# Mutating a minibinder against a putative pre-16S rRNA nuclease

Our target was a putative pre-16S rRNA nuclease from Bacillota.

Target sequence: MRVLGIDYGDARIGIALSDPLWLTAQTYEVIERKKVDDPIARIAEIISANDVGLLVVGLPVHMNGSLGERVEQTKAFAQELERVTGLPIAWIDERLSTVSAEKLLIQSDVRRDKRKKVVDKVAAALILQTYLESKGRTQHDG

Starting binder: GDDDDDDEDERAEFIFLMYQVARLLRRFRRGGIHAFARSMSRTEREELREILTDFYNQLVRNSDIRLNASERRELRILAEAIQRLLKELQ

Predicted starting complex, target first:
Amino acid sequence: MRVLGIDYGDARIGIALSDPLWLTAQTYEVIERKKVDDPIARIAEIISANDVGLLVVGLPVHMNGSLGERVEQTKAFAQELERVTGLPIAWIDERLSTVSAEKLLIQSDVRRDKRKKVVDKVAAALILQTYLESKGRTQHDG
Amino acid sequence: GDDDDDDEDERAEFIFLMYQVARLLRRFRRGGIHAFARSMSRTEREELREILTDFYNQLVRNSDIRLNASERRELRILAEAIQRLLKELQ
Repeated sequence: MRVLGIDYGDARIGIALSDPLWLTAQTYEVIERKKVDDPIARIAEIISANDVGLLVVGLPVHMNGSLGERVEQTKAFAQELERVTGLPIAWIDERLSTVSAEKLLIQSDVRRDKRKKVVDKVAAALILQTYLESKGRTQHDG
Repeated sequence: GDDDDDDEDERAEFIFLMYQVARLLRRFRRGGIHAFARSMSRTEREELREILTDFYNQLVRNSDIRLNASERRELRILAEAIQRLLKELQ
């Protein structure tokens, strides 16, 4: 059973997939919403093809902890996805994972415009990796 | 895209890959890979071996990525650590 990570956005939806051991997260697909009429149907196809049993969705809270319109849009999307797929939703606060990736790229002298592109590409994997580390088999096995 | 943009995109993605491998390897330090794998089925141990092999191959296949001296040292450390883990799984 694999876990699927989701980074919701107005233009694009990032998808990441775990291995069956819940060790790593890798970017799987970026759904371009202008090219895909039904993003939820596409995600359901990915779920079926990859034996997914849990969905992890990033919660885009503002840096000060406030909730914005983006959060409400993300919740509405996740609720519809849960309804269609029957799979449970786990939430991950995006603030910490995005900051960590940005900091790494700054330390490696990556330009600001390139940092944004890379972070956008890997955001779903960051969200999913954070979840896997909080719930991983190694934590339970001690 | 342009060669310069593509090279910088690939470099940034490779640095992120090294970060992910480092996060993975930290999960094995506290008990070693034998302790981690002892409770695994045969199928799960094979999956673990495949995960480690795939990361190793990703790290070594991209030898033309431009890295500074510190990044090259980290790359060697990560690749060697994976090789050690794979030997311990044999």

Every structure and binding effect here was computed rather than measured, and could be mistaken.

## Tyr19Trp and Leu48Ala

We began with the starting binder as our template, the design to beat. Its Tyr19, in helix 1, rested on target Leu104, while Leu48, in helix 3, grazed target Leu21 and Leu23.

The pair left the binder about as sticky in the prediction, so the template stayed. Tryptophan also reached target Ser100, Ala101 and Leu126, but extra contact brought no net benefit.

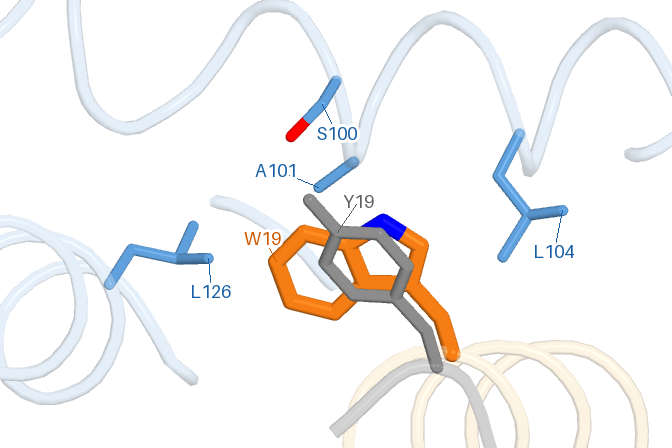
Tyr19Trp beside target Ser100, Ala101, Leu104 and Leu126, with the old side chain gray, the new one orange and target residues blue. Only one of the repeated predictions is pictured each time, with dashes for its possible hydrogen bonds; only those that persist from model to model count as bonds in the text.

## Glu13Tyr and Glu44Arg

Binder Glu13 formed a salt bridge with target Lys121. Glu44 formed one with target Arg137 and touched Leu21.

This form was predicted to grip less tightly and was dropped. Tyr13 lay against target Val122 and Arg44 still touched Leu21, but both bridges were gone, a plausible cost.

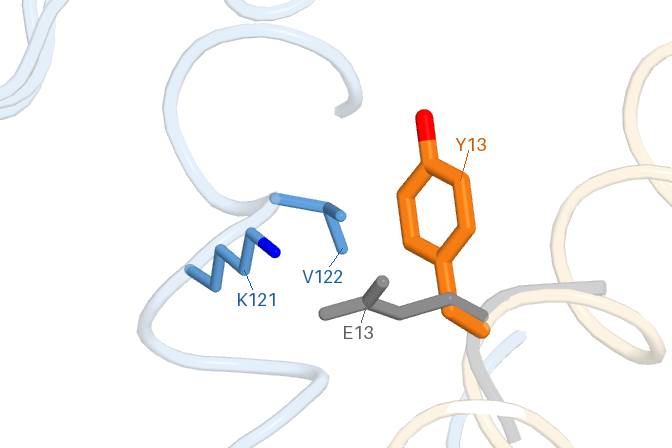
Glu13Tyr with target Lys121 and Val122.

## Arg27Lys

Binder Arg27 leaned on target Leu23 and hydrogen-bonded to its backbone.

With lysine introduced, the modelled interaction held about level, and the template stood. Lysine kept the packing without that bond, suggesting the bond was dispensable.

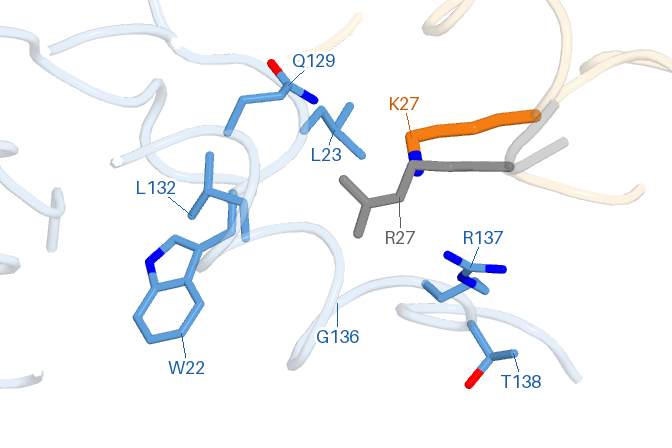
Arg27Lys near target Leu23, Arg137 and Thr138.

## Glu44Gln

This step removed the charge from binder Glu44, the partner of target Arg137 and Leu21.

Predicted affinity held steady, and we kept the template. Glutamine still touched Leu21, so the lost salt bridge apparently mattered little.

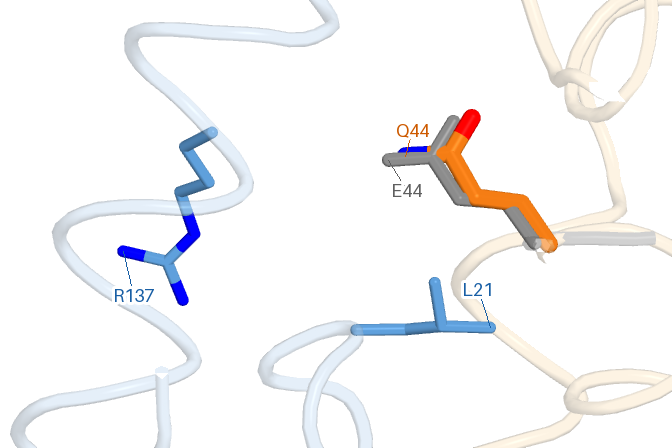
Glu44Gln with target Leu21 and Arg137.

## Tyr19Phe, Arg27Leu and Glu71Thr

Binder Tyr19 contacted target Leu104, Arg27 held target Leu23, and Glu71, in helix 4, hydrogen-bonded to target Ser108.

The mutations spared computed affinity without earning a place. Phe19 retained Leu104, while Leu27 and Thr71 only brushed the target. Neither lost hydrogen bond seemed essential, though a new one from binder Asn68 to target Asp109 may have compensated.

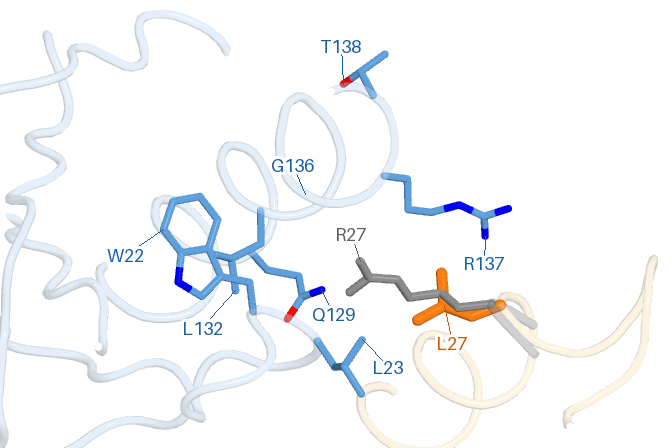
Arg27Leu near target Leu23 and Arg137.

## Glu13Arg, Leu48Trp and Phe55Lys

Binder Glu13 paired with target Lys121, Leu48 skimmed target Leu21 and Leu23, and Phe55 covered target Thr24.

The trio made the binder far less sticky in the prediction and was discarded. No reliable complex emerged. Charge repulsion at Lys121, crowding by tryptophan or loss of the Phe55 ring could each have contributed.

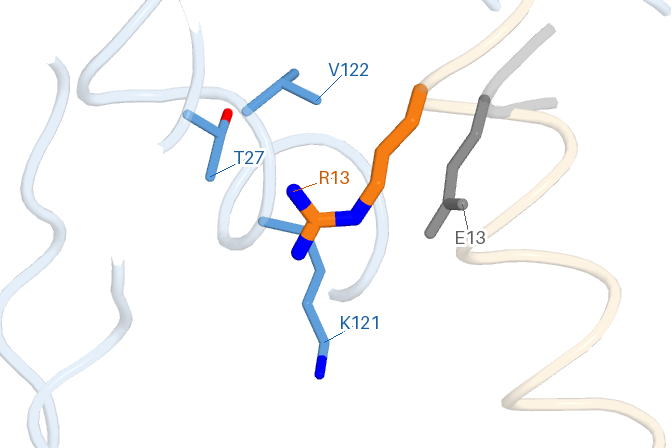
Glu13Arg near target Thr27, Lys121 and Val122.

## Phe16Trp and Ser39Leu

Binder Phe16 sat against target Val122 and Leu126, whereas Ser39, in a loop, had no lasting contact.

The modelled grip loosened, and the template remained. The binder docked differently, with Trp16 on target Met63 and Leu67, and Leu39 on target Gln26. Perhaps the larger ring did not fit its original site.

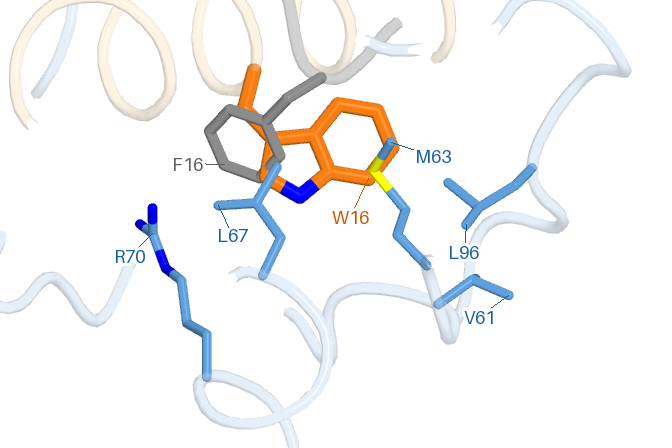
Phe16Trp near target Met63 and Leu67, with the old binder laid onto the new pose.

## Ser39Ala

Next, that same unengaged binder serine was mutated alone.

The predicted interaction persisted essentially unaltered, as did our template. Alanine found no stable partner either, as one would expect outside the interface.

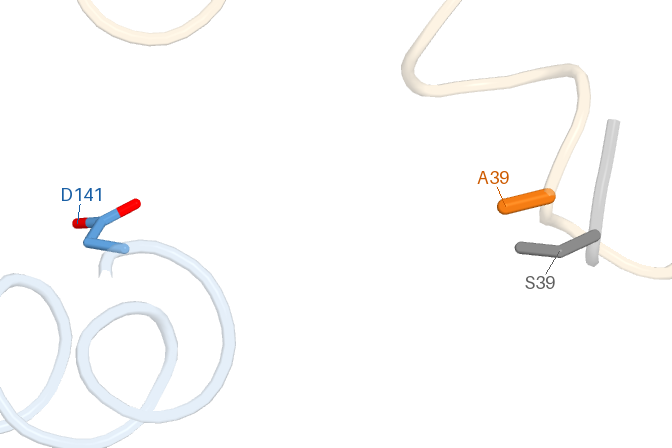
Ser39Ala with target Asp141.

## Ala12Ile, Glu44Gln and Asn68Ser

Binder Ala12 touched target Val110 and Val118, Glu44 met target Leu21 and Arg137, and loop residue Asn68 had no steady partner.

Expected affinity barely moved, so nothing was carried forward. Ile12 added contact with target Lys114, Gln44 gave up the salt bridge, and Ser68 stayed free. Any individual effects were small or cancelled out.

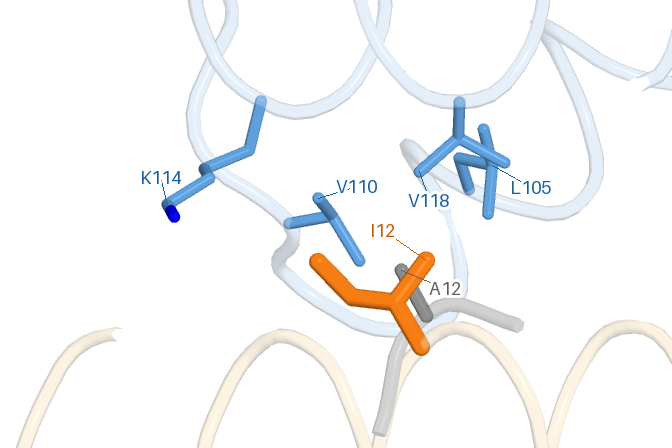
Ala12Ile among target Leu105, Val110, Lys114 and Val118.

## Glu13Asp and Ile51Leu

Binder Glu13 bridged to target Lys121, and Ile51, in helix 3, lay against target Asp19 and Leu21.

The pair boosted predicted affinity and became the template. Asp13 kept the bridge, while Leu51 traded target Leu21 for Leu23, and binder Phe16 gained target Thr27 and Leu104. Leucine's different branching may have seated the binder better.

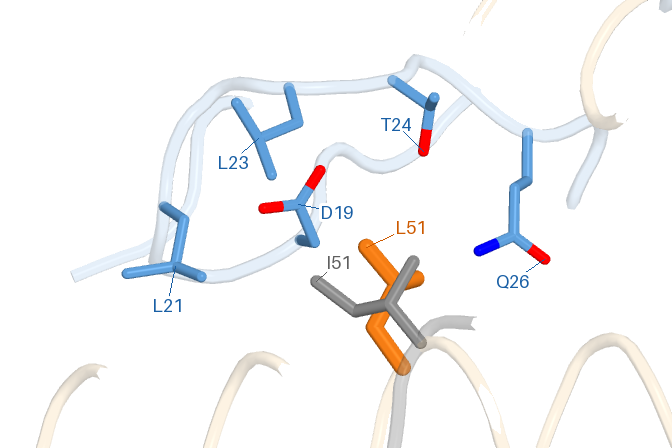
Ile51Leu beside target Asp19, Leu21 and Leu23.

## Asp13Glu, Ile15Asp and Glu44Val

In this template, Asp13 paired with target Lys121, Ile15 touched target Ser108, and Glu44 engaged target Leu21 and Arg137.

The binder came out far less sticky in the prediction, with no trustworthy docking, and was set aside. Putting a charge where isoleucine had packed was one suspect, though this step could not isolate it.

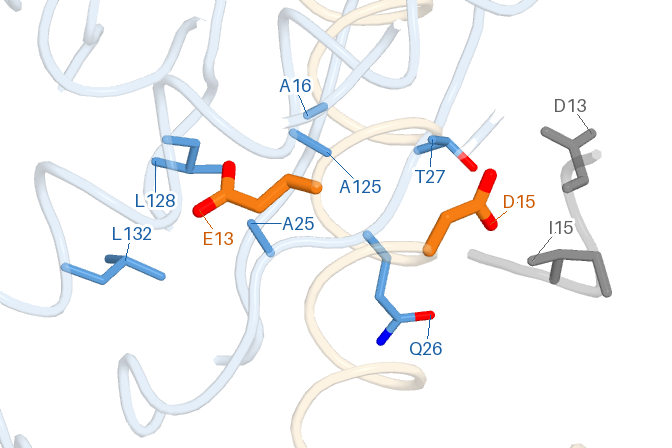
Asp13Glu and Ile15Asp laid onto the earlier design's pose, with target Ala25, Gln26, Thr27 and Ala125.

## Arg27Gln, Phe36Tyr and Glu47Val

Binder Arg27 now rested on target Thr138, Phe36 in helix 2 on target Leu23, and Glu47 on target Pro20 and Leu21.

This form had a far weaker predicted grip and was abandoned. No credible complex remained to inspect. Position 27 had tolerated other residues, which tentatively pointed toward the other two mutations.

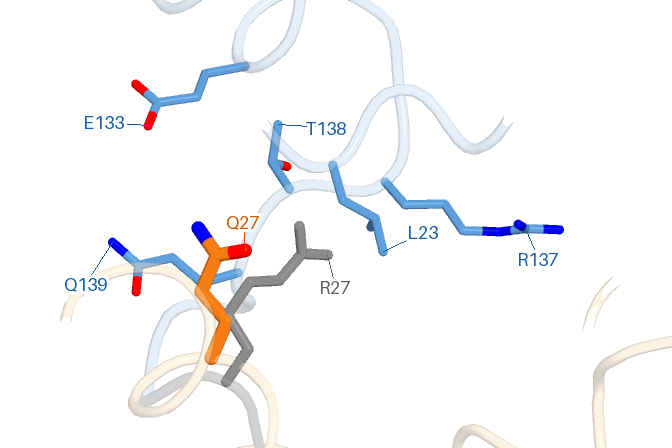
Arg27Gln laid onto the earlier design's pose, near target Leu23, Arg137 and Thr138.

## Asp13Glu

Here binder Asp13, bridged to target Lys121, returned to glutamate on its own.

The computed interaction strengthened, giving a new template. The bridge persisted and another, from binder Asp5 to target Lys114, disappeared, so the contacts did not explain the gain. Only Ile51Leu now separated us from the start, crediting leucine with the net improvement.

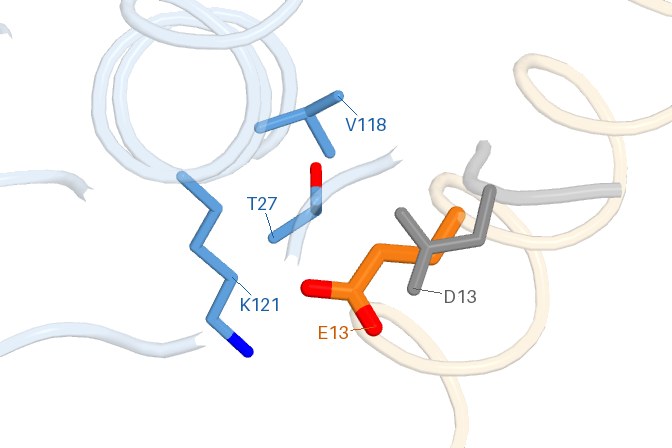
Asp13Glu with target Thr27, Val118 and Lys121.

## Glu8Asp, Ile15Met and Leu51Phe

Binder Glu8 lay along target Lys114, Ile15 against target Ser108, and Leu51 against target Asp19 and Leu23.

Predicted affinity fell sharply, and the template stayed. Asp8 hardly reached Lys114, Met15 kept Ser108, and Phe51 added target Thr24. Binder Glu47 and Phe55 lost contacts, hinting that the ring nudged helix 3.

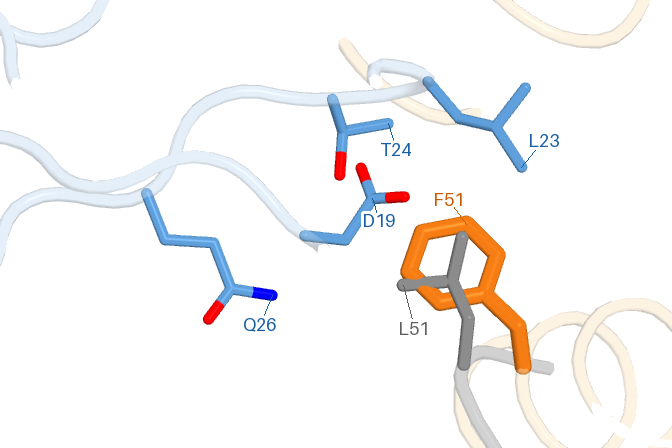
Leu51Phe beside target Asp19, Leu23, Thr24 and Gln26.

## Asp9Ala, Ala12Ile and Gln20Glu

All three sat in binder helix 1. Asp9 grazed target Lys117, Ala12 touched target Val118, and Gln20 hydrogen-bonded to target Gln129 and the Ala25 backbone.

The mutations raised predicted affinity, and this became the template. Ala9 settled on target Val118 and Lys121, and Ile12 nestled among target Leu104, Leu105, Val110, Val118 and Val122. Glu20 kept both hydrogen bonds and added target Thr24, while binder Glu13 lost its bridge. Better hydrophobic burial probably helped, but Ala12Ile had brought no gain in other company, so the credit belonged to the set.

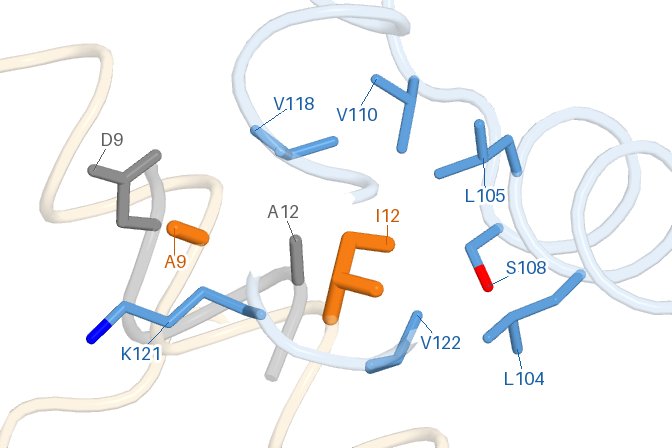
Ala12Ile and Asp9Ala among target Leu104, Leu105, Val110, Val118, Lys121 and Val122.

## Ala9Gly, Phe16Leu and Leu51Ala

Binder Ala9 touched target Val118 and Lys121; Phe16 met target Leu104, Val122, Ala125 and Leu126; and Leu51 met target Asp19 and Leu23.

The three made the modelled binder much less sticky and were rejected. The pose shifted, Gly9 scarcely touched Lys121, Leu16 kept only Leu104, and Ala51 lost steady contact. The smaller side chains likely left both ends of the interface underfilled.

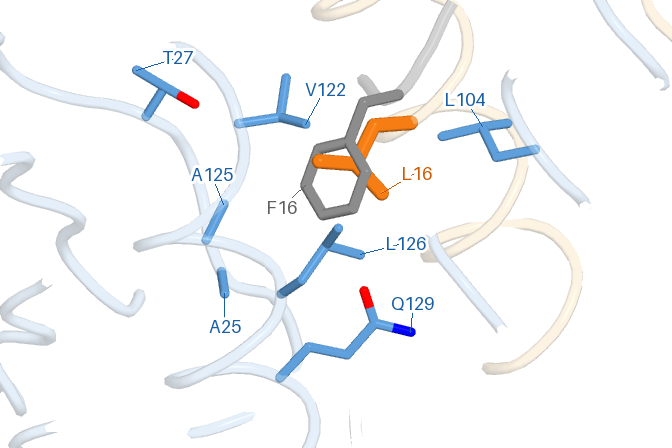
Phe16Leu near target Leu104, Val122, Ala125 and Leu126.

## Leu51Gln

This step changed only binder Leu51, the neighbor of target Asp19 and Leu23.

The glutamine form was predicted to grip less tightly, so leucine stayed. Glutamine retained Asp19 but lost Leu23, presumably because a polar amide suited that greasy surface poorly.

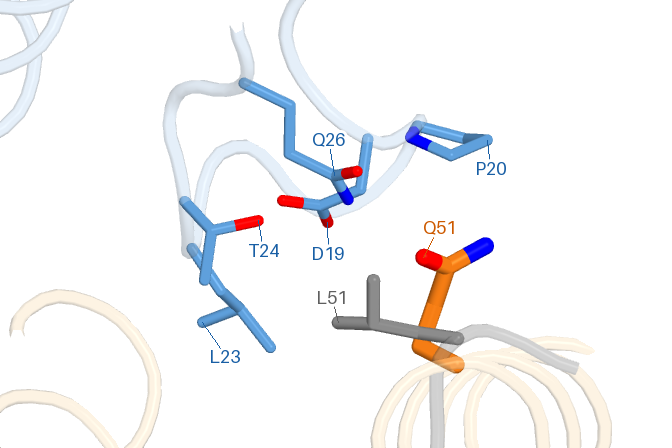
Leu51Gln beside target Asp19 and Leu23.

## Asp4Glu, Glu8Gln and Leu24Ile

Binder Asp4 brushed target Lys114, Glu8 pressed on target Val110, Lys114 and Val118, and Leu24 covered target Leu23 and Thr24.

The predicted interaction weakened, and the template held. Glu4 remained peripheral, Gln8 made only glancing contacts, and Ile24 lost Thr24. Looser packing, or less negative charge near Lys114, may have been responsible.

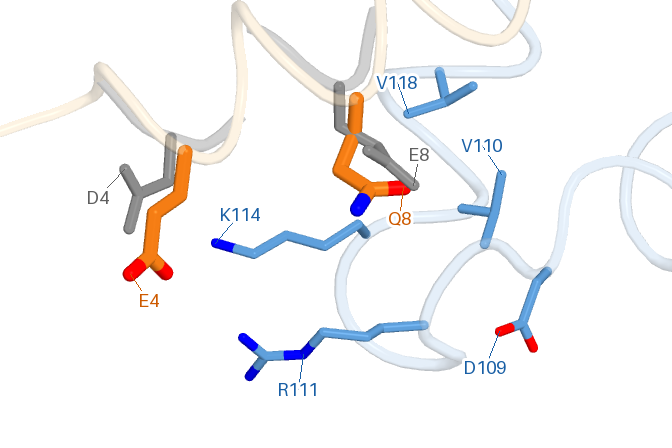
Glu8Gln and Asp4Glu near target Val110, Arg111, Lys114 and Val118.

## What the predictions favored

The best design carried Asp9Ala, Ala12Ile, Gln20Glu and Ile51Leu. It was predicted to bind far better than the start, with a confidently modelled interface.

Final binder: GDDDDDDEAERIEFIFLMYEVARLLRRFRRGGIHAFARSMSRTEREELRELLTDFYNQLVRNSDIRLNASERRELRILAEAIQRLLKELQ

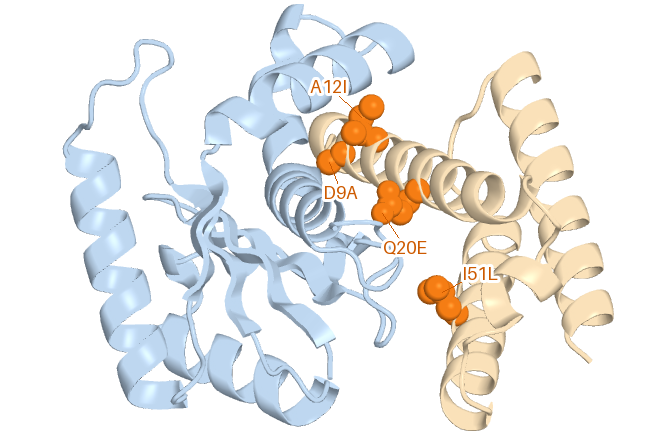
The final complex, target pale blue and binder pale orange, with side chains that differ from the start as orange spheres.

The predictions favored hydrophobic packing in two places. Against the target's helices, from Leu104 to Leu126, binder helix 1 offered a small Ala9, a branched Ile12 and an aromatic Phe16. At the target's loop, from Asp19 to Thr24, leucine at binder position 51 beat isoleucine and glutamine, with Leu24, Phe36 and Phe55 packing nearby.

Polar residues framed these patches: binder Asp5 and Glu8 near target Lys114, Glu20 bonding to target Ala25 and Gln129, and Arg23 pairing with target Glu133. Glutamate was preferred to aspartate at binder position 13, while positions 19, 27, 39 and 44 tolerated some changes.

The predictions argued against a polar residue at binder position 51. More tentatively, since these mutations came in groups, they disfavored resizing Phe16 or Leu51, replacing Ile15, and giving up the acid at 13 or shortening or neutralizing Glu8.